# Mutating a minibinder against a Planctomycetota protein

The target is a Planctomycetota protein, or possibly one domain of it, annotated as "Signal peptide prediction".

Target sequence: MQILRYLWALPATLLGLPLVFTAKLTGGRVRMRDGVIAVSGGASARLLYPSWFHQGGAAMTFGHVIIARDEKCLHQSWNHERHHVRQFEQWGLLLIPAYWLVGFVLWFRGYDPYLDNPFEPPPE

Starting binder: NYLLRRRLELMQARARIRRRYAEEYGDYDPAEEAEDRAFARFVARVRANGGSDADLEELDQFNYPYYF

Here is the predicted structure of the unmutated complex.
């Protein structure tokens, strides 16, 4: 069962692998934890630190890859991002269009595409 | 105000996580501590006066990141 979950999520994991490689080459930290490649810092973290909007993210998940700004952010967001890893194991690459479709429906009905999205776990 | 309430819930959760990890590691960043205190006072004020569109705009000054 576990190997099937990895294979199903693999296309999404492949989207994250360039970020793993980039972080490793630029001083970021890469390690394996609980079956997930965890990445903190390095040039890949710049995707989370956008200079043209102040409300950047602390972390992001691509299949079995989690990237975070730094070790503190990785720690703080770990449970949330692990939820998304399990979602990629269930939905594979289809998670991405499903998330956006649900978000569009929510937006059309006057709700918030992020805050009200059922693919987002409850705030801790 | 629905959006104000939802954003407050998210930001309160992020502040709780920040405090929990600071307690675990014994290292509370003074800027983050000051921000969490200011946010707690803001929440108390919003609850006392029922919230407004100005309160929703004021939320943007607090830096509580999203988890994607």

None of these binders has been made or tested; the structures and the effects on binding are all predictions.

1. The L10H, I17E, R20L candidate is predicted to bind far more weakly than the parent sequence, here the starting binder. In the binder's first helix, His10 still rests against target Leu115. But where Ile17 lies against target Gln76 and Glu124, Glu17 only grazes Gln76, and Leu20 loses the arginine's faint contact with Glu124. Adding an acid and removing a base near that glutamate may be unfavorable, though the effects cannot be separated.

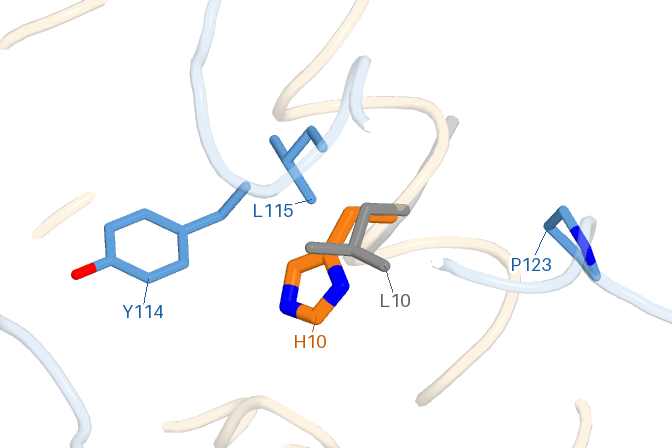
L10H, with the old side chain in gray, the new one in orange, and target Tyr114, Leu115 and Pro123 in blue. Dashes in these pictures mark polar contacts in a single prediction; the text follows the consensus of the predictions, so the two can differ.

2. A13R seems to hurt predicted binding badly. Binder Ala13, in the first helix, tucks against Pro123 and Glu124 at the end of the target chain, and the arginine candidate cannot be placed reliably. Its charge should suit a glutamate, so the likelier problem is a side chain too long for the space.

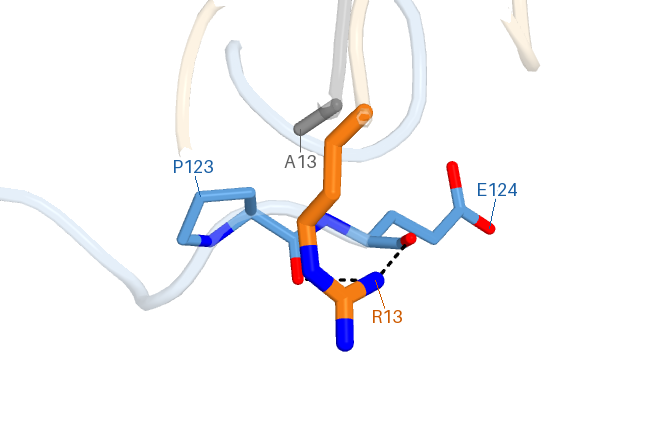
A13R beside target Pro123 and Glu124.

3. Together, Y2L, E9D and Y67A are predicted to render the binder far less potent. In the parent sequence, Tyr2 hydrogen-bonds to target Asp116, Glu9 brushes target Pro123, and Tyr67, in the C-terminal loop, nestles among target Ala58, Gln76, Ser77 and His80. No convincing complex emerges, plausibly because aromatic contacts are stripped from both ends of the binder at once.

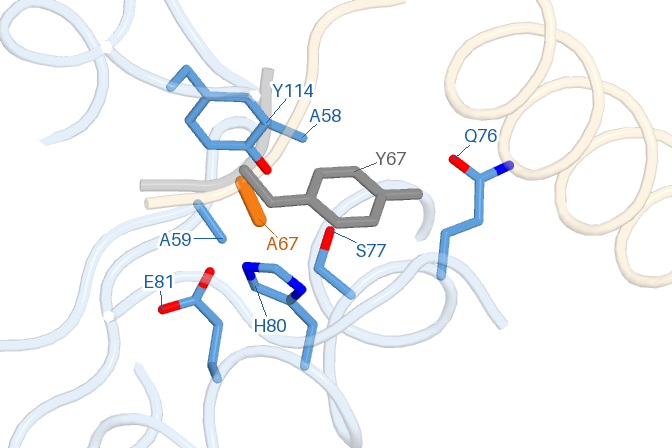
Y67A amid target Ala58, Gln76, Ser77, His80 and Tyr114.

4. For R7L, the computed verdict on binding is much worse. Binder Arg7, in the first helix, only skims target Leu115, and leucine might seem a natural partner there. Yet the candidate has no dependable binding mode, and so slight an original contact does not explain the loss.

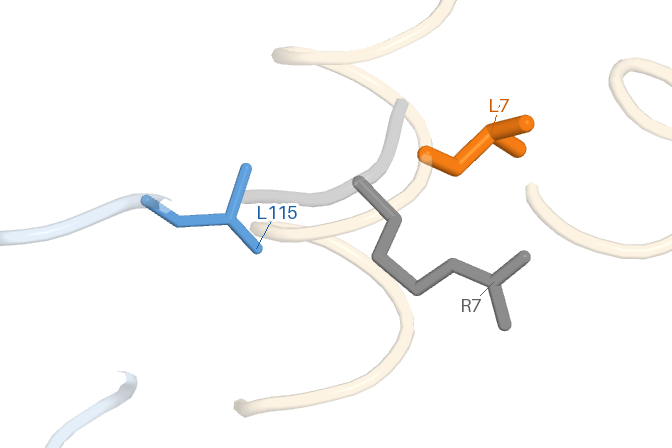
R7L near target Leu115, laid onto the parent sequence's pose.

5. Relative to the parent sequence, L10M makes the predicted interaction stronger. Binder Met10 leans on target Leu115 just as the leucine does, so there is no new partner to credit. The longer, more flexible methionine may simply fit this hydrophobic spot better. This candidate becomes the parent sequence.

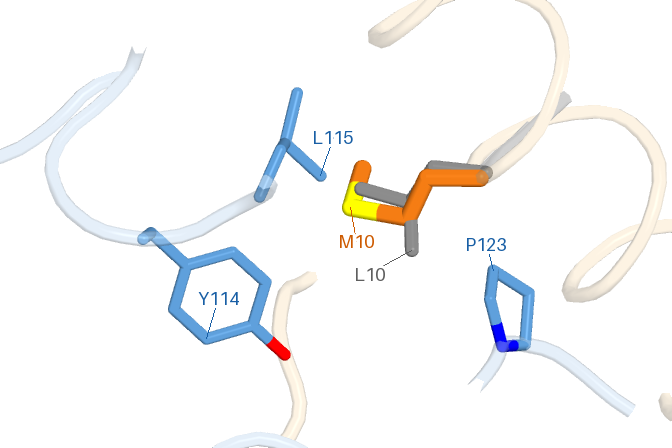
L10M with target Tyr114, Leu115 and Pro123.

6. Consider Q61L, which is expected to worsen binding greatly. Gln61, in the binder's third helix, has no persistent contact with the target, yet the leucine candidate finds no clear placement. The contacts do not account for this.

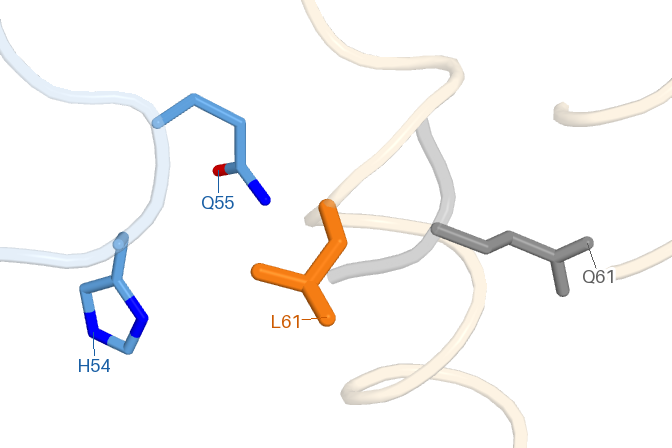
Q61L near target His54 and Gln55, superimposed on the parent sequence's pose.

7. The D60L, Y66F, F68Y candidate shows far weaker predicted binding than the parent sequence. Binder Asp60 hydrogen-bonds to target His54. In the binder's terminal loop, Tyr66 pairs its backbone with target Gly56 and Ala58, while Phe68 pairs with target Ala59 and sits against Phe53, Gly57, Met60 and Tyr114. The mutations remove a carboxylate and shift a hydroxyl from one ring to another, but without a trustworthy complex their shares of the damage are unclear.

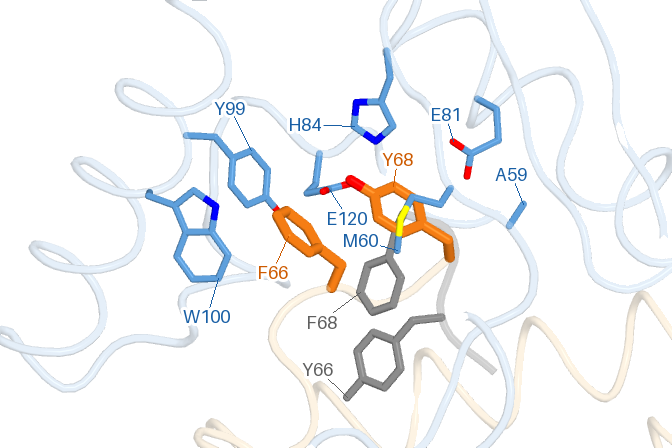
F68Y and Y66F, with target residues including Ala59, Met60, Glu81 and His84.

8. D60L alone seems to hurt modelled binding severely. Leucine cannot keep the hydrogen bond from the binder's third helix to target His54, and the docking is again uncertain. That polar link may be important. This mutation could suffice to explain the previous result, although that does not clear the two ring changes.

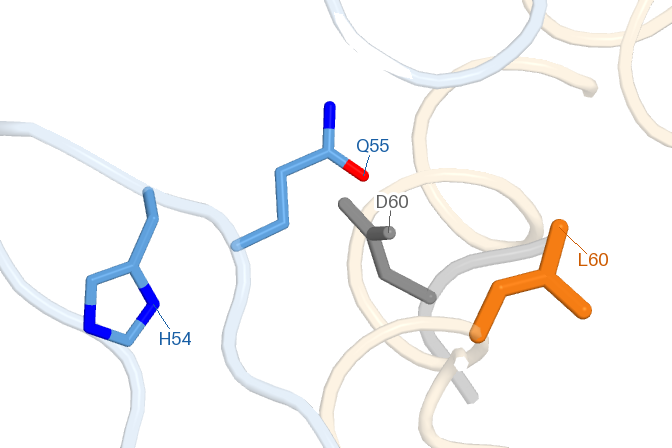
D60L next to target His54 and Gln55.

9. Y2W, A13G and F68E are expected to render the binder much less potent. Binder Tyr2 loses the hydroxyl available to target Asp116, and Ala13 loses the methyl facing target Pro123 and Glu124. Binder Phe68 gives way to an acid at a site bordered by target Met60 and Glu81, presumably a poor home for negative charge. Any of these could contribute, and the candidate has no well-defined bound position.

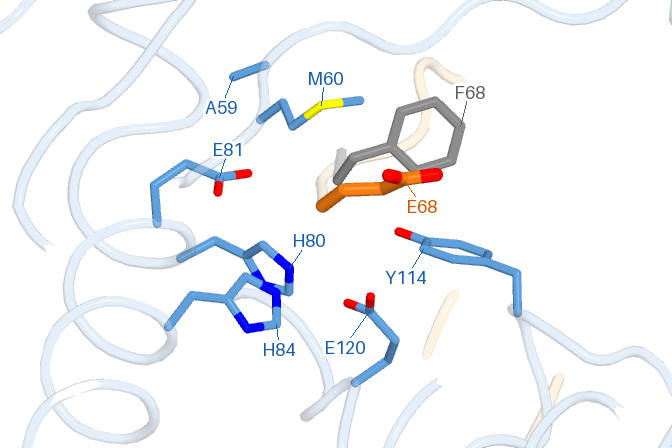
F68E with target Ala59, Met60, His80, Glu81 and Tyr114.

10. With E24P in the binder, predicted binding is sharply worsened. Binder Glu24 makes only glancing contact with target His75, and the candidate cannot be docked with confidence. Proline may distort the first helix, displacing neighboring Tyr21 and Tyr25, which both engage that histidine.

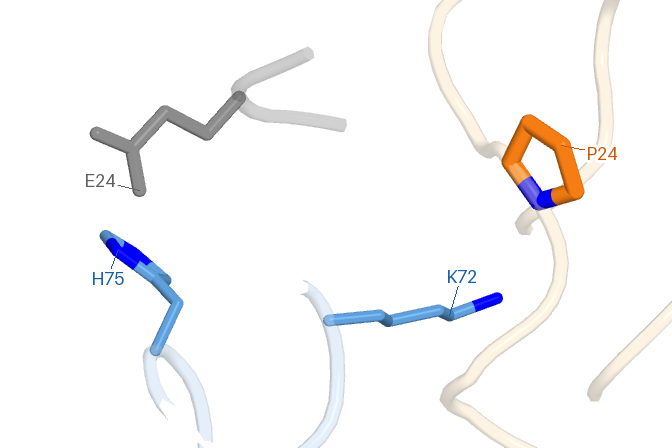
E24P near target Lys72 and His75, overlaid on the parent sequence's pose.

11. Compared with the parent sequence, E24Y, E32R and P65Q make the computed interaction far weaker. Glu32, in the binder's second helix, forms a salt bridge with target Lys72, and binder Pro65 fits against target Gly57 and Ala58. Reversing that charge and loosening the loop are both plausible causes, and the tyrosine near target His75 cannot be excluded. There is no reliable structure to decide among them.

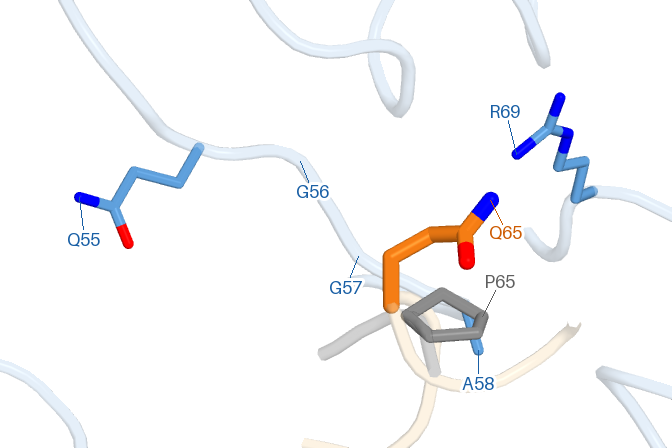
P65Q beside target Gly56, Gly57, Ala58 and Arg69.

12. Take Y2L on its own, which is predicted to weaken binding drastically. Binder Tyr2 lies against target Tyr111 and Asp116 and hydrogen-bonds to the aspartate. Leucine offers neither a ring nor a donor, and no credible complex results, suggesting that hydrophobic bulk is not enough here.

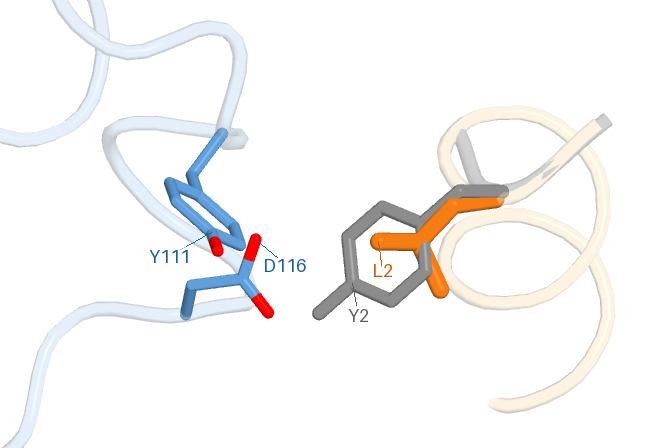
Y2L with target Tyr111 and Asp116, laid onto the parent sequence's pose.

13. The A13K candidate is expected to bind far more weakly than the parent sequence. Binder Lys13 keeps the contact with target Pro123 but not with Glu124, and binder Arg16 loses its hydrogen bond to the Glu124 backbone. As with arginine, a long basic side chain appears to crowd the end of the target chain.

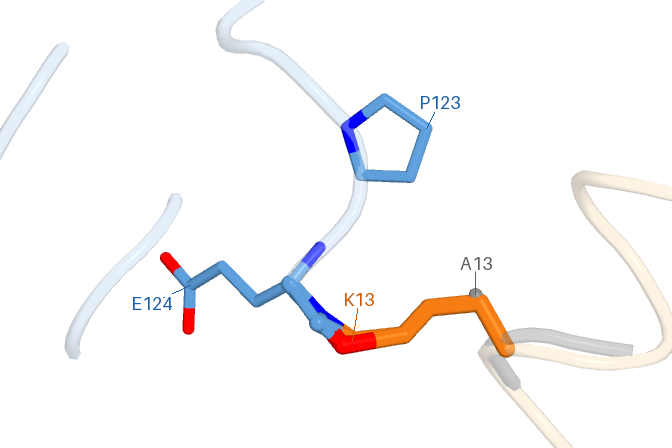
A13K alongside target Pro123 and Glu124.

14. L3N seems to hurt predicted binding. Binder Leu3, early in the first helix, rests on target Tyr111 and Asp112, whereas Asn3 makes no lasting contact. Binder Tyr66 also loses its backbone hydrogen bond to target Gly56. The leucine's nonpolar surface probably helps seat this end of the helix.

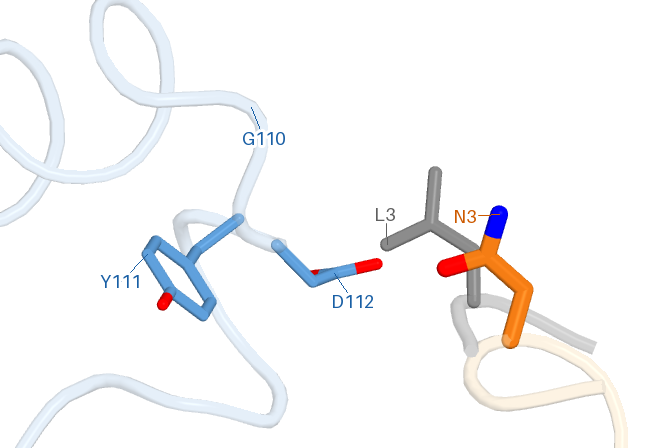
L3N with target Gly110, Tyr111 and Asp112.

15. Y2H, A13N and I17L are predicted to render the binder more potent. Binder His2 gives up target Tyr111 but preserves the hydrogen bond to Asp116. Binder Asn13 stays against target Pro123 and adds a hydrogen bond to the Glu124 backbone, while Leu17 contacts target Glu124 where Ile17 meets Gln76. A compact amide reaching the backbone is an attractive explanation, but none of these mutations is tried alone. All three pass into the parent sequence.

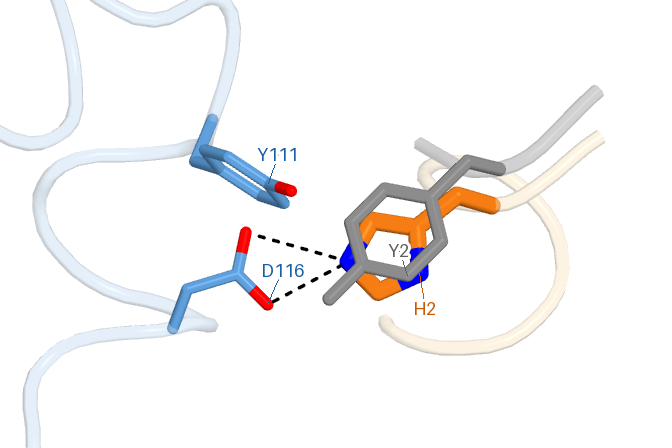
Y2H beside target Tyr111 and Asp116.

16. For F68Y alone, the verdict is weaker predicted binding. Binder Tyr68 retains the backbone hydrogen bonds to target Ala59 and Glu81 and the contacts with Gly57, Met60 and Tyr114, and it also reaches His54. No lost contact explains the decline; perhaps the hydroxyl is costly to bury.

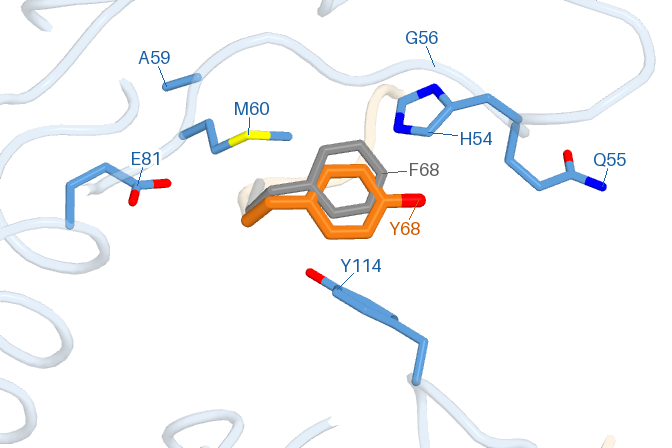
F68Y among target His54, Ala59, Met60, Glu81 and Tyr114.

17. Relative to the parent sequence, H2Y, L17Q and Y67S make the modelled interaction far weaker. Binder Tyr2 still bonds to target Asp116, and Gln17 trades target Glu124 for a hydrogen bond to the Gln76 backbone. Binder Ser67 keeps its backbone bonds and hydrogen-bonds to target Ser77, but no longer covers Ala58 or Gln76. Elsewhere, binder Arg14 switches from target Tyr114 to Ser77, and binder Pro65 and Tyr66 gain contacts while Leu3 and Tyr25 lose some. The new polar bonds may not repay the missing ring, though Y67S is not isolated.

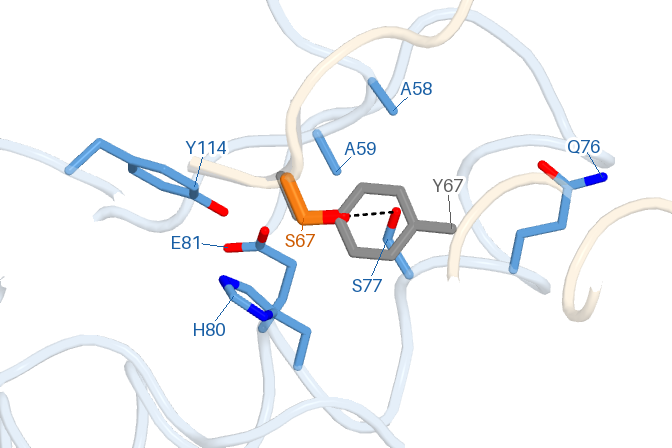
Y67S with target Ala58, Gln76, Ser77, His80 and Tyr114.

The best design is candidate 15, which carries Y2H, L10M, A13N and I17L. It is predicted to bind far better than the starting binder, with a confidently modelled interface.

Final binder: NHLLRRRLEMMQNRARLRRRYAEEYGDYDPAEEAEDRAFARFVARVRANGGSDADLEELDQFNYPYYF

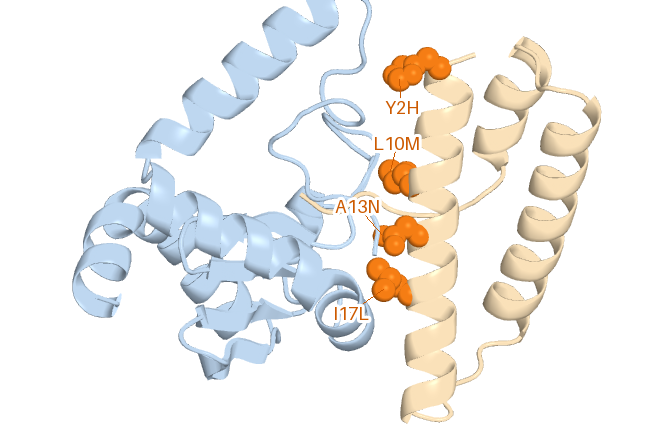
The final complex, with the target in pale blue, the binder in pale orange, and the side chains that differ from the start as orange spheres.

Along the binder's first helix, the predictions favor a hydrogen-bonding ring at position 2 for target Asp116, leucine at 3, and methionine at 10 against target Leu115, with Arg6 engaging both Leu115 and Asp116. Position 13 appears to need a compact side chain, and asparagine there accompanies leucine at 17 in the best design, both meeting target Glu124. Binder Tyr21, Tyr25 and Glu32 hold the target helix bearing Lys72 and His75.

At the binder's other end, the predictions favor keeping Asp60 and the loop of Pro65, Tyr66, Tyr67 and Phe68, which combines aromatic packing with backbone pairing to target Gly56, Ala58 and Ala59. They argue against long basic residues at binder position 13, asparagine at 3, proline at 24, tyrosine at 68, and leucine at 2, 7, 60 or 61. Small residues at 67 also look risky, although they appear only alongside other mutations.